Client: Which surface does this 65-residue minibinder cover on its target, a DUF882 domain-containing protein from Nitrospirota?

Target: MNTTDQSKWIWTRRAFLQISLVGTLLLSDRLVGPQPVQARELPEGRLTLVNVWTNERLDVTYRDEDGNYDLPALDDVNYLLRCHYTGEVGAIDVRVLEHVNLVQAKLGSRQEIHVISGFRSPEYNAMLVRTDRHVAKNSLHMQGQAIDLLIPGVPTTKLRQAALELQYGGIGSYKRSSYVHLDSGPFRHW

Starting binder: QEEDDSGYLTQEEFFELIELYNEMIEEVKESGDEDEEDKRKEIDEFFIRLIRKFTYDDDDYDDYQ

This is the structural model for those sequences.
């Protein structure tokens, strides 16, 4: 566990402000709630997402200029990022979207983000666990708190480096990987 | 484009796999087969296992994905 650096924990606590899977009820409150000031310092709340398995494309503004999240837009995101294996739709933690958005903004990119995995159904995760001993039984993907992504034309190493400099949440990228894992958990990397 | 036997999947190779996946899914849909969903899941399992095999070492820990 190479993510126990306390300075990284300070950034991680800010990233955990008010929006977690446990706080799904708080997400409903957040659409009328108390956090617009911090959202004003964020990039435009817009992403273009492509599900690599279904070829579905979503260009969405999920957060407005005042920092308010758009419920219908978030429903569209949840559908796009559903478990492709079962079709099950789970709630995506908006902090995952903000992590991706911050990384893309740091790269200066407006390109489509290709998603390999968003929400992971229990059935899908169980299949992975049966065949890969390294898959977590309680993966953050199962909580809607992680995304595996790539950006065409952007090397994995540059994507990883941008995320490392932000220290917003967890980052996974192996040298053999064409994509990067980003999550809304504590800052840590592998 | 160089092919790497050490387990790397370049972006181009990744998208070539996705194109093959799409072709297989399309064939299942066009067949009108009664067990389309089961066949789709088999294809999904094959491709995701293949992609993960090229992404991770045997010793990699994956509890955060």
């Amino acid at each position: 566990m190479n993510t126990t650096d306390q300075s990284k924990w300070i950034w991680t606590r800010r990233a955990f402000l008010q929006i977690s899977l446990v706080g799904t009820l708080l997400l409903s409150d957040r659409l009328v709630g108390p956090q617009p000031v911090q959202a004003r310092e964020l990039p435009e709340g817009r992403l273009t997402l492509v599900n690599v398995w279904t070829n579905e494309r979503l260009d969405v503004t999920y957060r407005d200029e005042d920092g308010n999240y758009d419920l219908p837009a978030l429903d569209d995101v949840n559908y796009l990022l559903r478990c492709h294996y079962t079709g099950e739709v789970g709630a995506i933690d908006v902090r995952v979207l903000e992590h991706v958005n911050l990384v893309q903004a740091k790269l200066g990119s407006r390109q489509e983000i290709h998603v390999i995995s968003g929400f992971r159904s229990p059935e899908y995760n169980a299949m992975l666990v049966r065949t890969d001993r390294h898959v977590a039984k309680n993966s953050l993907h199962m909580q809607g708190q992680a995304i595996d992504l790539l950006i065409p034309g952007v090397p994995t190493t540059k994507l990883r480096q941008a995320a490392l400099e932000l220290q917003y949440g967890g980052i996974g990228s192996y040298k053999r990987s064409s994509y990067v894992h980003l999550d809304s958990g504590p800052f840590r990397h592998w | 484009q160089e092919e790497d036997d050490s387990g790397y999947l370049t972006q181009e190779e990744f998208f070539e796999l996705i194109e093959l996946y799409n072709e297989m899914i399309e064939e299942v849909k066009e067949s009108g087969d009664e067990d389309e969903e089961d066949k789709r899941k088999e294809i999904d399992e094959f491709f995701i296992r293949l992609i993960r095999k090229f992404t991770y070492d045997d010793d990699d820990y994956d509890d955060y994905q």

Consultant: Its two helices cover a largely hydrophobic stretch including target V52, W53, Y85, I116 and L150, while its acidic tail runs past H134, R176 and R188. All structures and binding effects here are computed, not measured.

Client: The start is our first template. Binder F14 rests on target I116, L150 and S178, D57 pairs with target R176, and D62 grazes target H134. Which way would F14->L + D57->S + D62->P move binding?

Consultant: Sharply downward, in the prediction. No reliable pose emerges, and the edits' effects can't be separated.

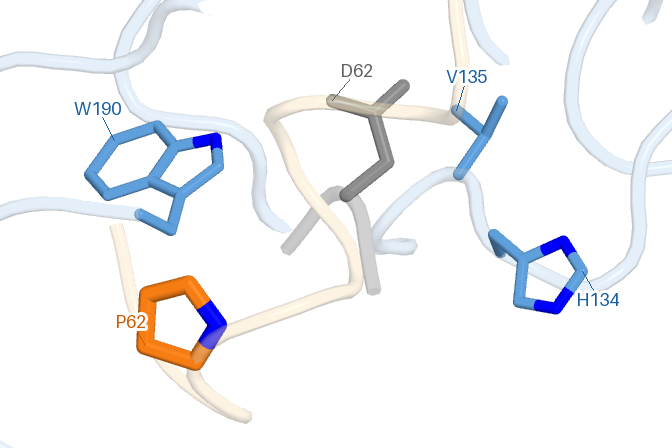
D62->P overlaid on the template's pose near target H134, V135 and W190, with the old side chain gray, the new orange and target residues blue. The close-ups each come from a single predicted structure, whose polar contacts are dashed; the discussion ignores those that don't recur across predictions.

Client: Binder Q11 hydrogen-bonds to the target backbone at I151, G153 and V154; D44 and R49 touch target Y85 and T131, respectively. Would Q11->T + D44->N + R49->A be an upgrade?

Consultant: No, a large predicted downgrade, without a dependable placement. Threonine may be too short for those bonds, though any of the edits could contribute.

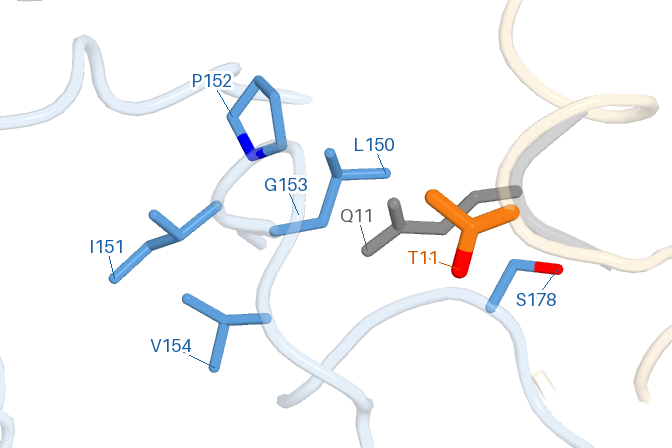
Q11->T beside target I151, G153 and V154.

Client: Binder D44 lies against target Y85. If I order D44->S, should I expect better or worse binding?

Consultant: Better; predicted binding improves, and this candidate becomes the template. Serine only brushes Y85, while binder I48, R52 and D62 gain contacts with target H84, L128 and R120, respectively, and some others lapse. A smaller, neutral residue may let the helix settle differently.

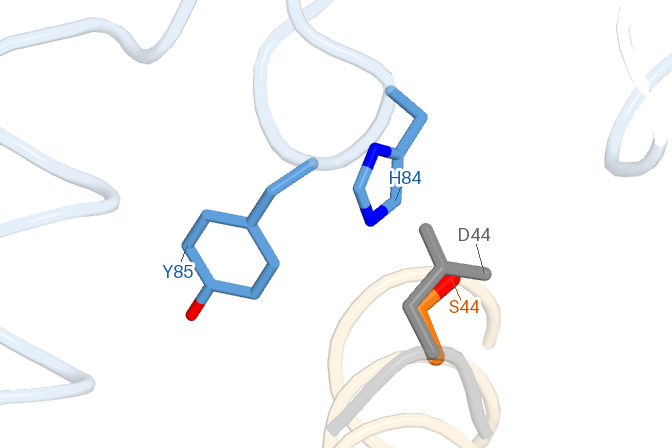
D44->S beside target H84 and Y85.

Client: Binder D63 hydrogen-bonds to target S139 and L140 and salt-bridges to R188. Does D63->E make a weaker binder?

Consultant: Yes, weaker as modelled. Glutamate holds no lasting contact. The charge is unchanged, so its extra length probably fits poorly.

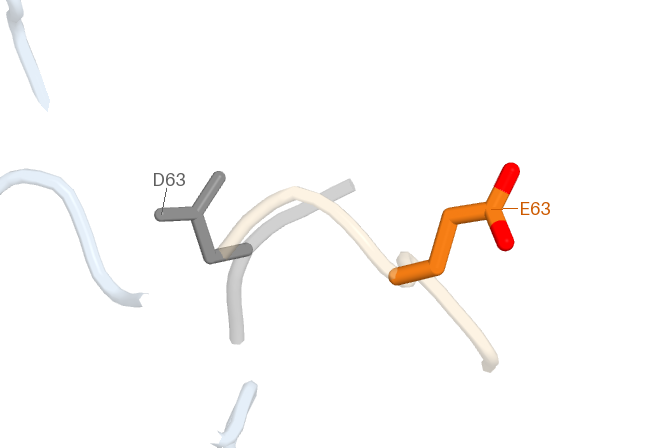
D63->E, with the template overlaid on the candidate's pose.

Client: Binder R52 touches target L128 and pairs with D132, but sits near positive R120. Does R52->Y impair binding?

Consultant: Yes, predicted binding is badly impaired. Tyrosine hydrogen-bonds to target R120 and meets L128 and V135, which apparently can't replace the salt bridge.

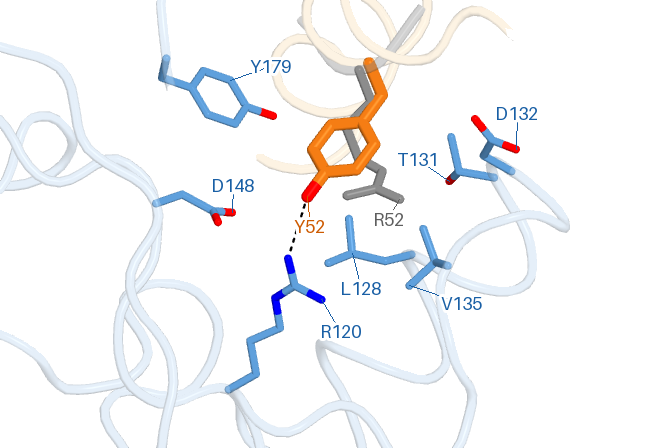
R52->Y among target R120, L128, D132 and V135.

Client: Binder Y56 sits against target H134 and Y174 and hydrogen-bonds to Y179. Pick the word for Y56->S: stronger or weaker?

Consultant: Weaker, by prediction. Serine merely skims target D132, probably lacking the reach to fill the ring's place.

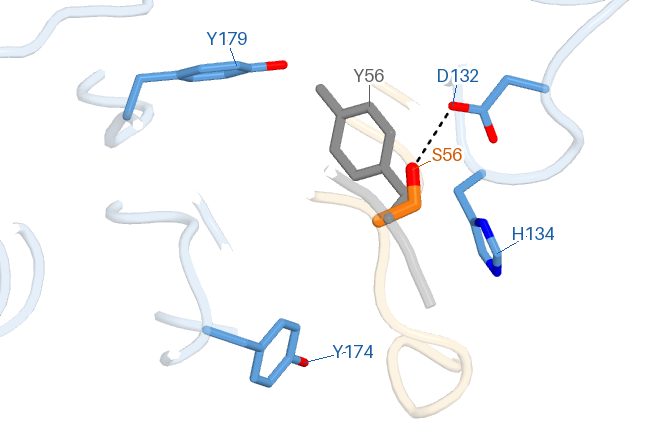
Y56->S near target D132, H134, Y174 and Y179.

Client: Binder F14 nestles against target V52, I116 and L150, F47 grazes target W53, and R52 pairs with target D132. Where would F14->D + F47->Q + R52->I move binding?

Consultant: Far downward, as computed, with no trustworthy pose. Burying a charge and losing a salt bridge are both plausible causes.

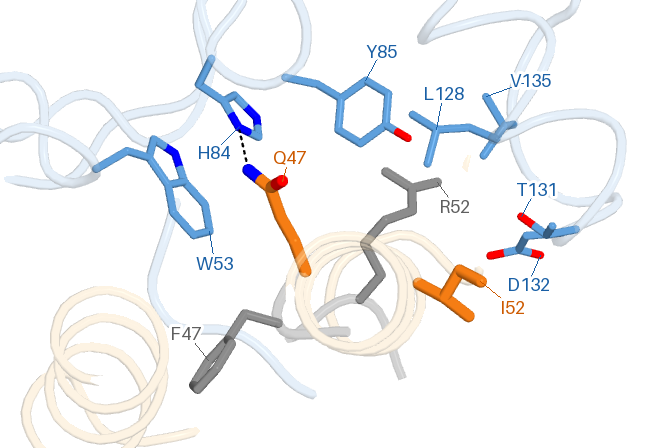
R52->I and F47->Q with target W53, L128 and D132.

Client: Suppose F14->L comes alone, at that same hydrophobic patch. An upgrade?

Consultant: No, a large predicted downgrade. Leucine scarcely reaches target I116, L150, S178 and Y179, suggesting that the site needs the ring's size and shape as well as hydrophobicity.

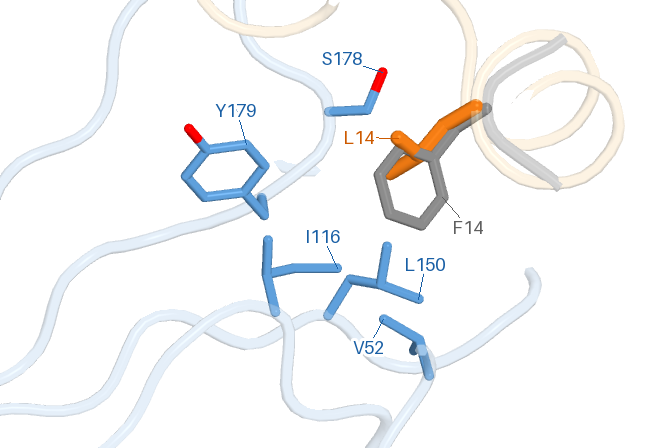
F14->L against target V52, I116 and L150.

Client: Binder L9's backbone bonds to target S178, while K41 and D57 salt-bridge to target E123 and R176, respectively. Would L9->V + K41->A + D57->E bind better or worse?

Consultant: Much worse in the prediction, which finds no convincing placement. Disrupted charge pairing might contribute, but no edit is isolated.

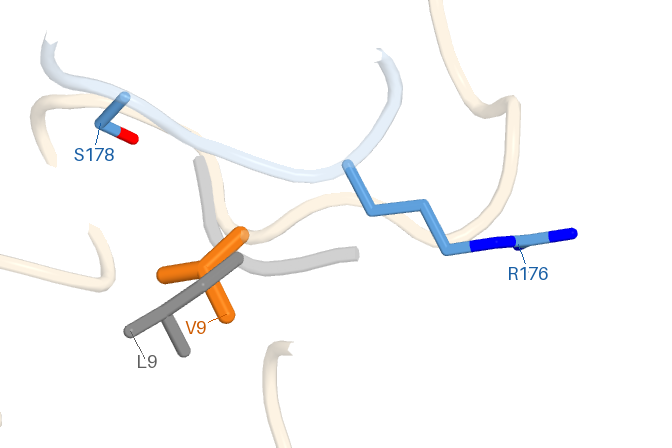
L9->V overlaid on the template's pose near target R176 and S178.

Client: Binder F15 lies on target H114, L150 and P152. Does F15->Y weaken binding?

Consultant: Yes, it's predicted to be far weaker. Tyrosine gains a hydrogen bond to H114 but loses P152. The hydroxyl may be awkward to accommodate in this mostly nonpolar spot.

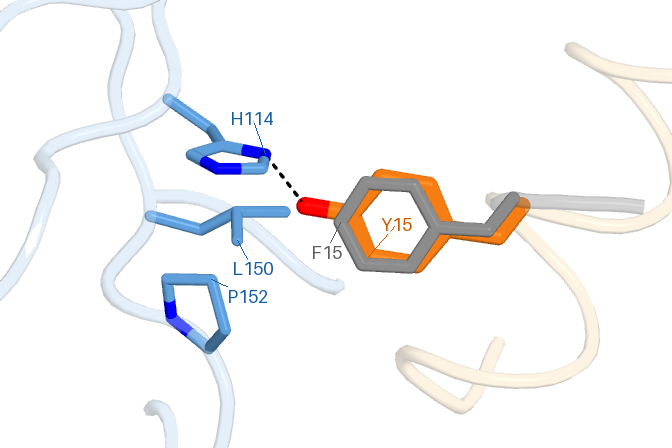
F15->Y beside target H114, L150 and P152.

Client: Binder F54 only brushes target R176. Does F54->T impair binding?

Consultant: Yes, severely, as modelled. Threonine brushes R176 too, so local contacts don't explain it. Binder R52, D60 and D62 lose contacts, so perhaps phenylalanine supports the binder's own shape.

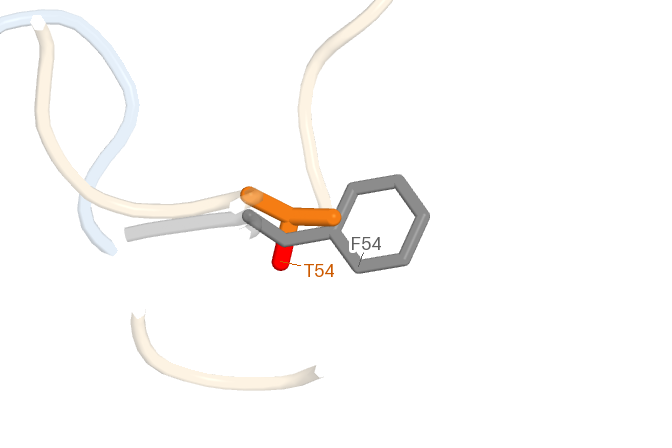
F54->T in the binder's second helix.

Client: Binder F47 skims target W53, I51 presses against it, and Y64 contacts target R188 and W190. Is F47->Q + I51->G + Y64->P stronger or weaker?

Consultant: Far weaker by prediction, with the pose uncertain. Stripping bulky side chains from both target tryptophans could contribute, as could glycine loosening the helix.

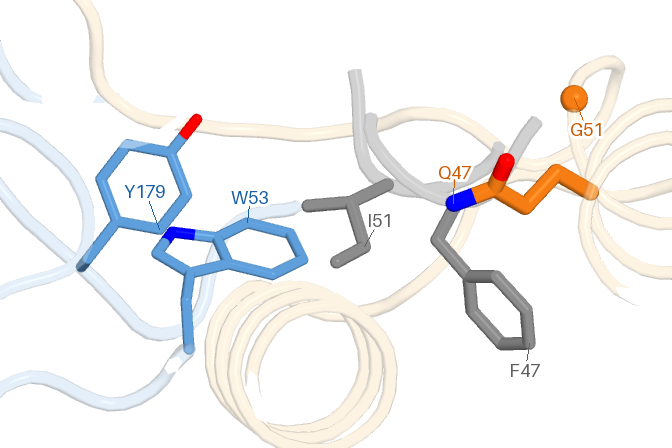
F47->Q and I51->G overlaid on the template's pose near target W53 and Y179.

Client: Binder Y8 rests on target R176, N22 grazes target V52, W53 and N55, and F46 has no steady partner. Which way would Y8->H + N22->R + F46->Y move binding?

Consultant: Upward, as computed, making this candidate the template. H8 keeps the R176 contact and Y46 stays unengaged. R22 hydrogen-bonds to target N55 and the V52 backbone. Its reach may explain the gain, though the edits aren't separated.

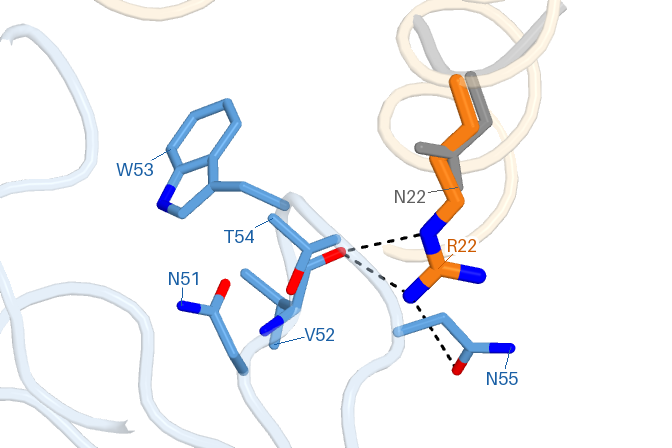
N22->R beside target V52, W53 and N55.

Client: Binder F14 still sits on target V52, I116 and L150. Would F14->S be an upgrade?

Consultant: No, a steep predicted downgrade, with no credible pose. Small, polar serine presumably leaves that patch unfilled.

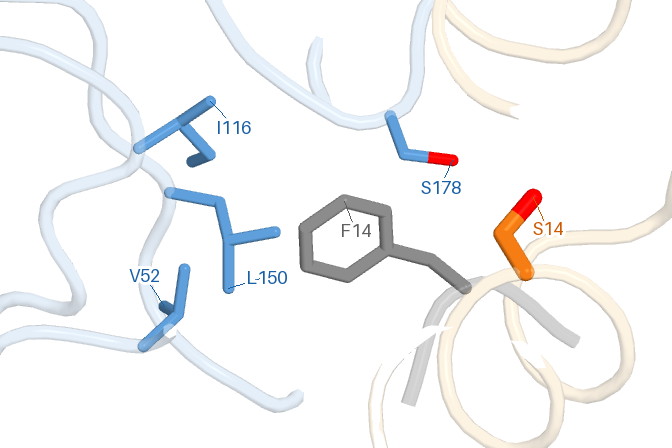
F14->S overlaid on the template's pose near target V52, I116 and L150.

Client: Binder R22 bonds to target V52 and N55. Would ordering R22->V get me better or worse binding?

Consultant: Worse; predicted binding drops sharply, and no reliable pose remains. Valine's side chain can't make those hydrogen bonds and suits helices less, either of which may matter.

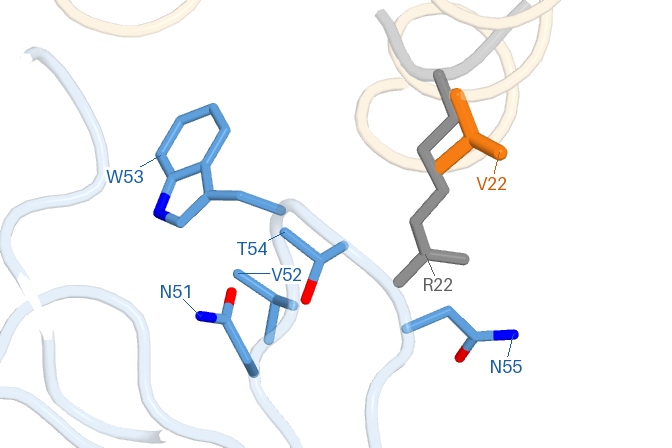
R22->V near target V52, W53 and N55.

Client: Which candidate comes out best overall?

Consultant: The one carrying Y8->H + N22->R + D44->S + F46->Y. It is predicted to bind far better than the start, with a confidently modelled interface.

Final binder: QEEDDSGHLTQEEFFELIELYREMIEEVKESGDEDEEDKRKEISEYFIRLIRKFTYDDDDYDDYQ

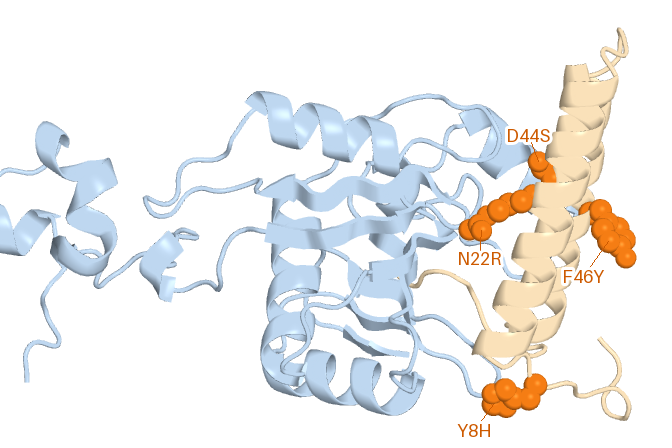
The final complex, with the target pale blue, the binder pale orange and side chains that differ from the start as orange spheres.

Client: So what does this target want from a binder?

Consultant: On the first helix, the predictions favor phenylalanines at 14 and 15, around target L150, and probably a long hydrogen-bond donor at 22. On the second, they favor small serine at 44, arginine at 52 facing target D132, and phenylalanine at 54 despite its sparse contacts. In the tail, they favor tyrosine at 56 and short, acidic aspartate at 63, near target S139 and R188.

They argue against shrinking those aromatics, lengthening that aspartate, or trading nonpolar packing or a salt bridge for a new hydrogen bond. Even conservative edits can be costly in the modelled fit.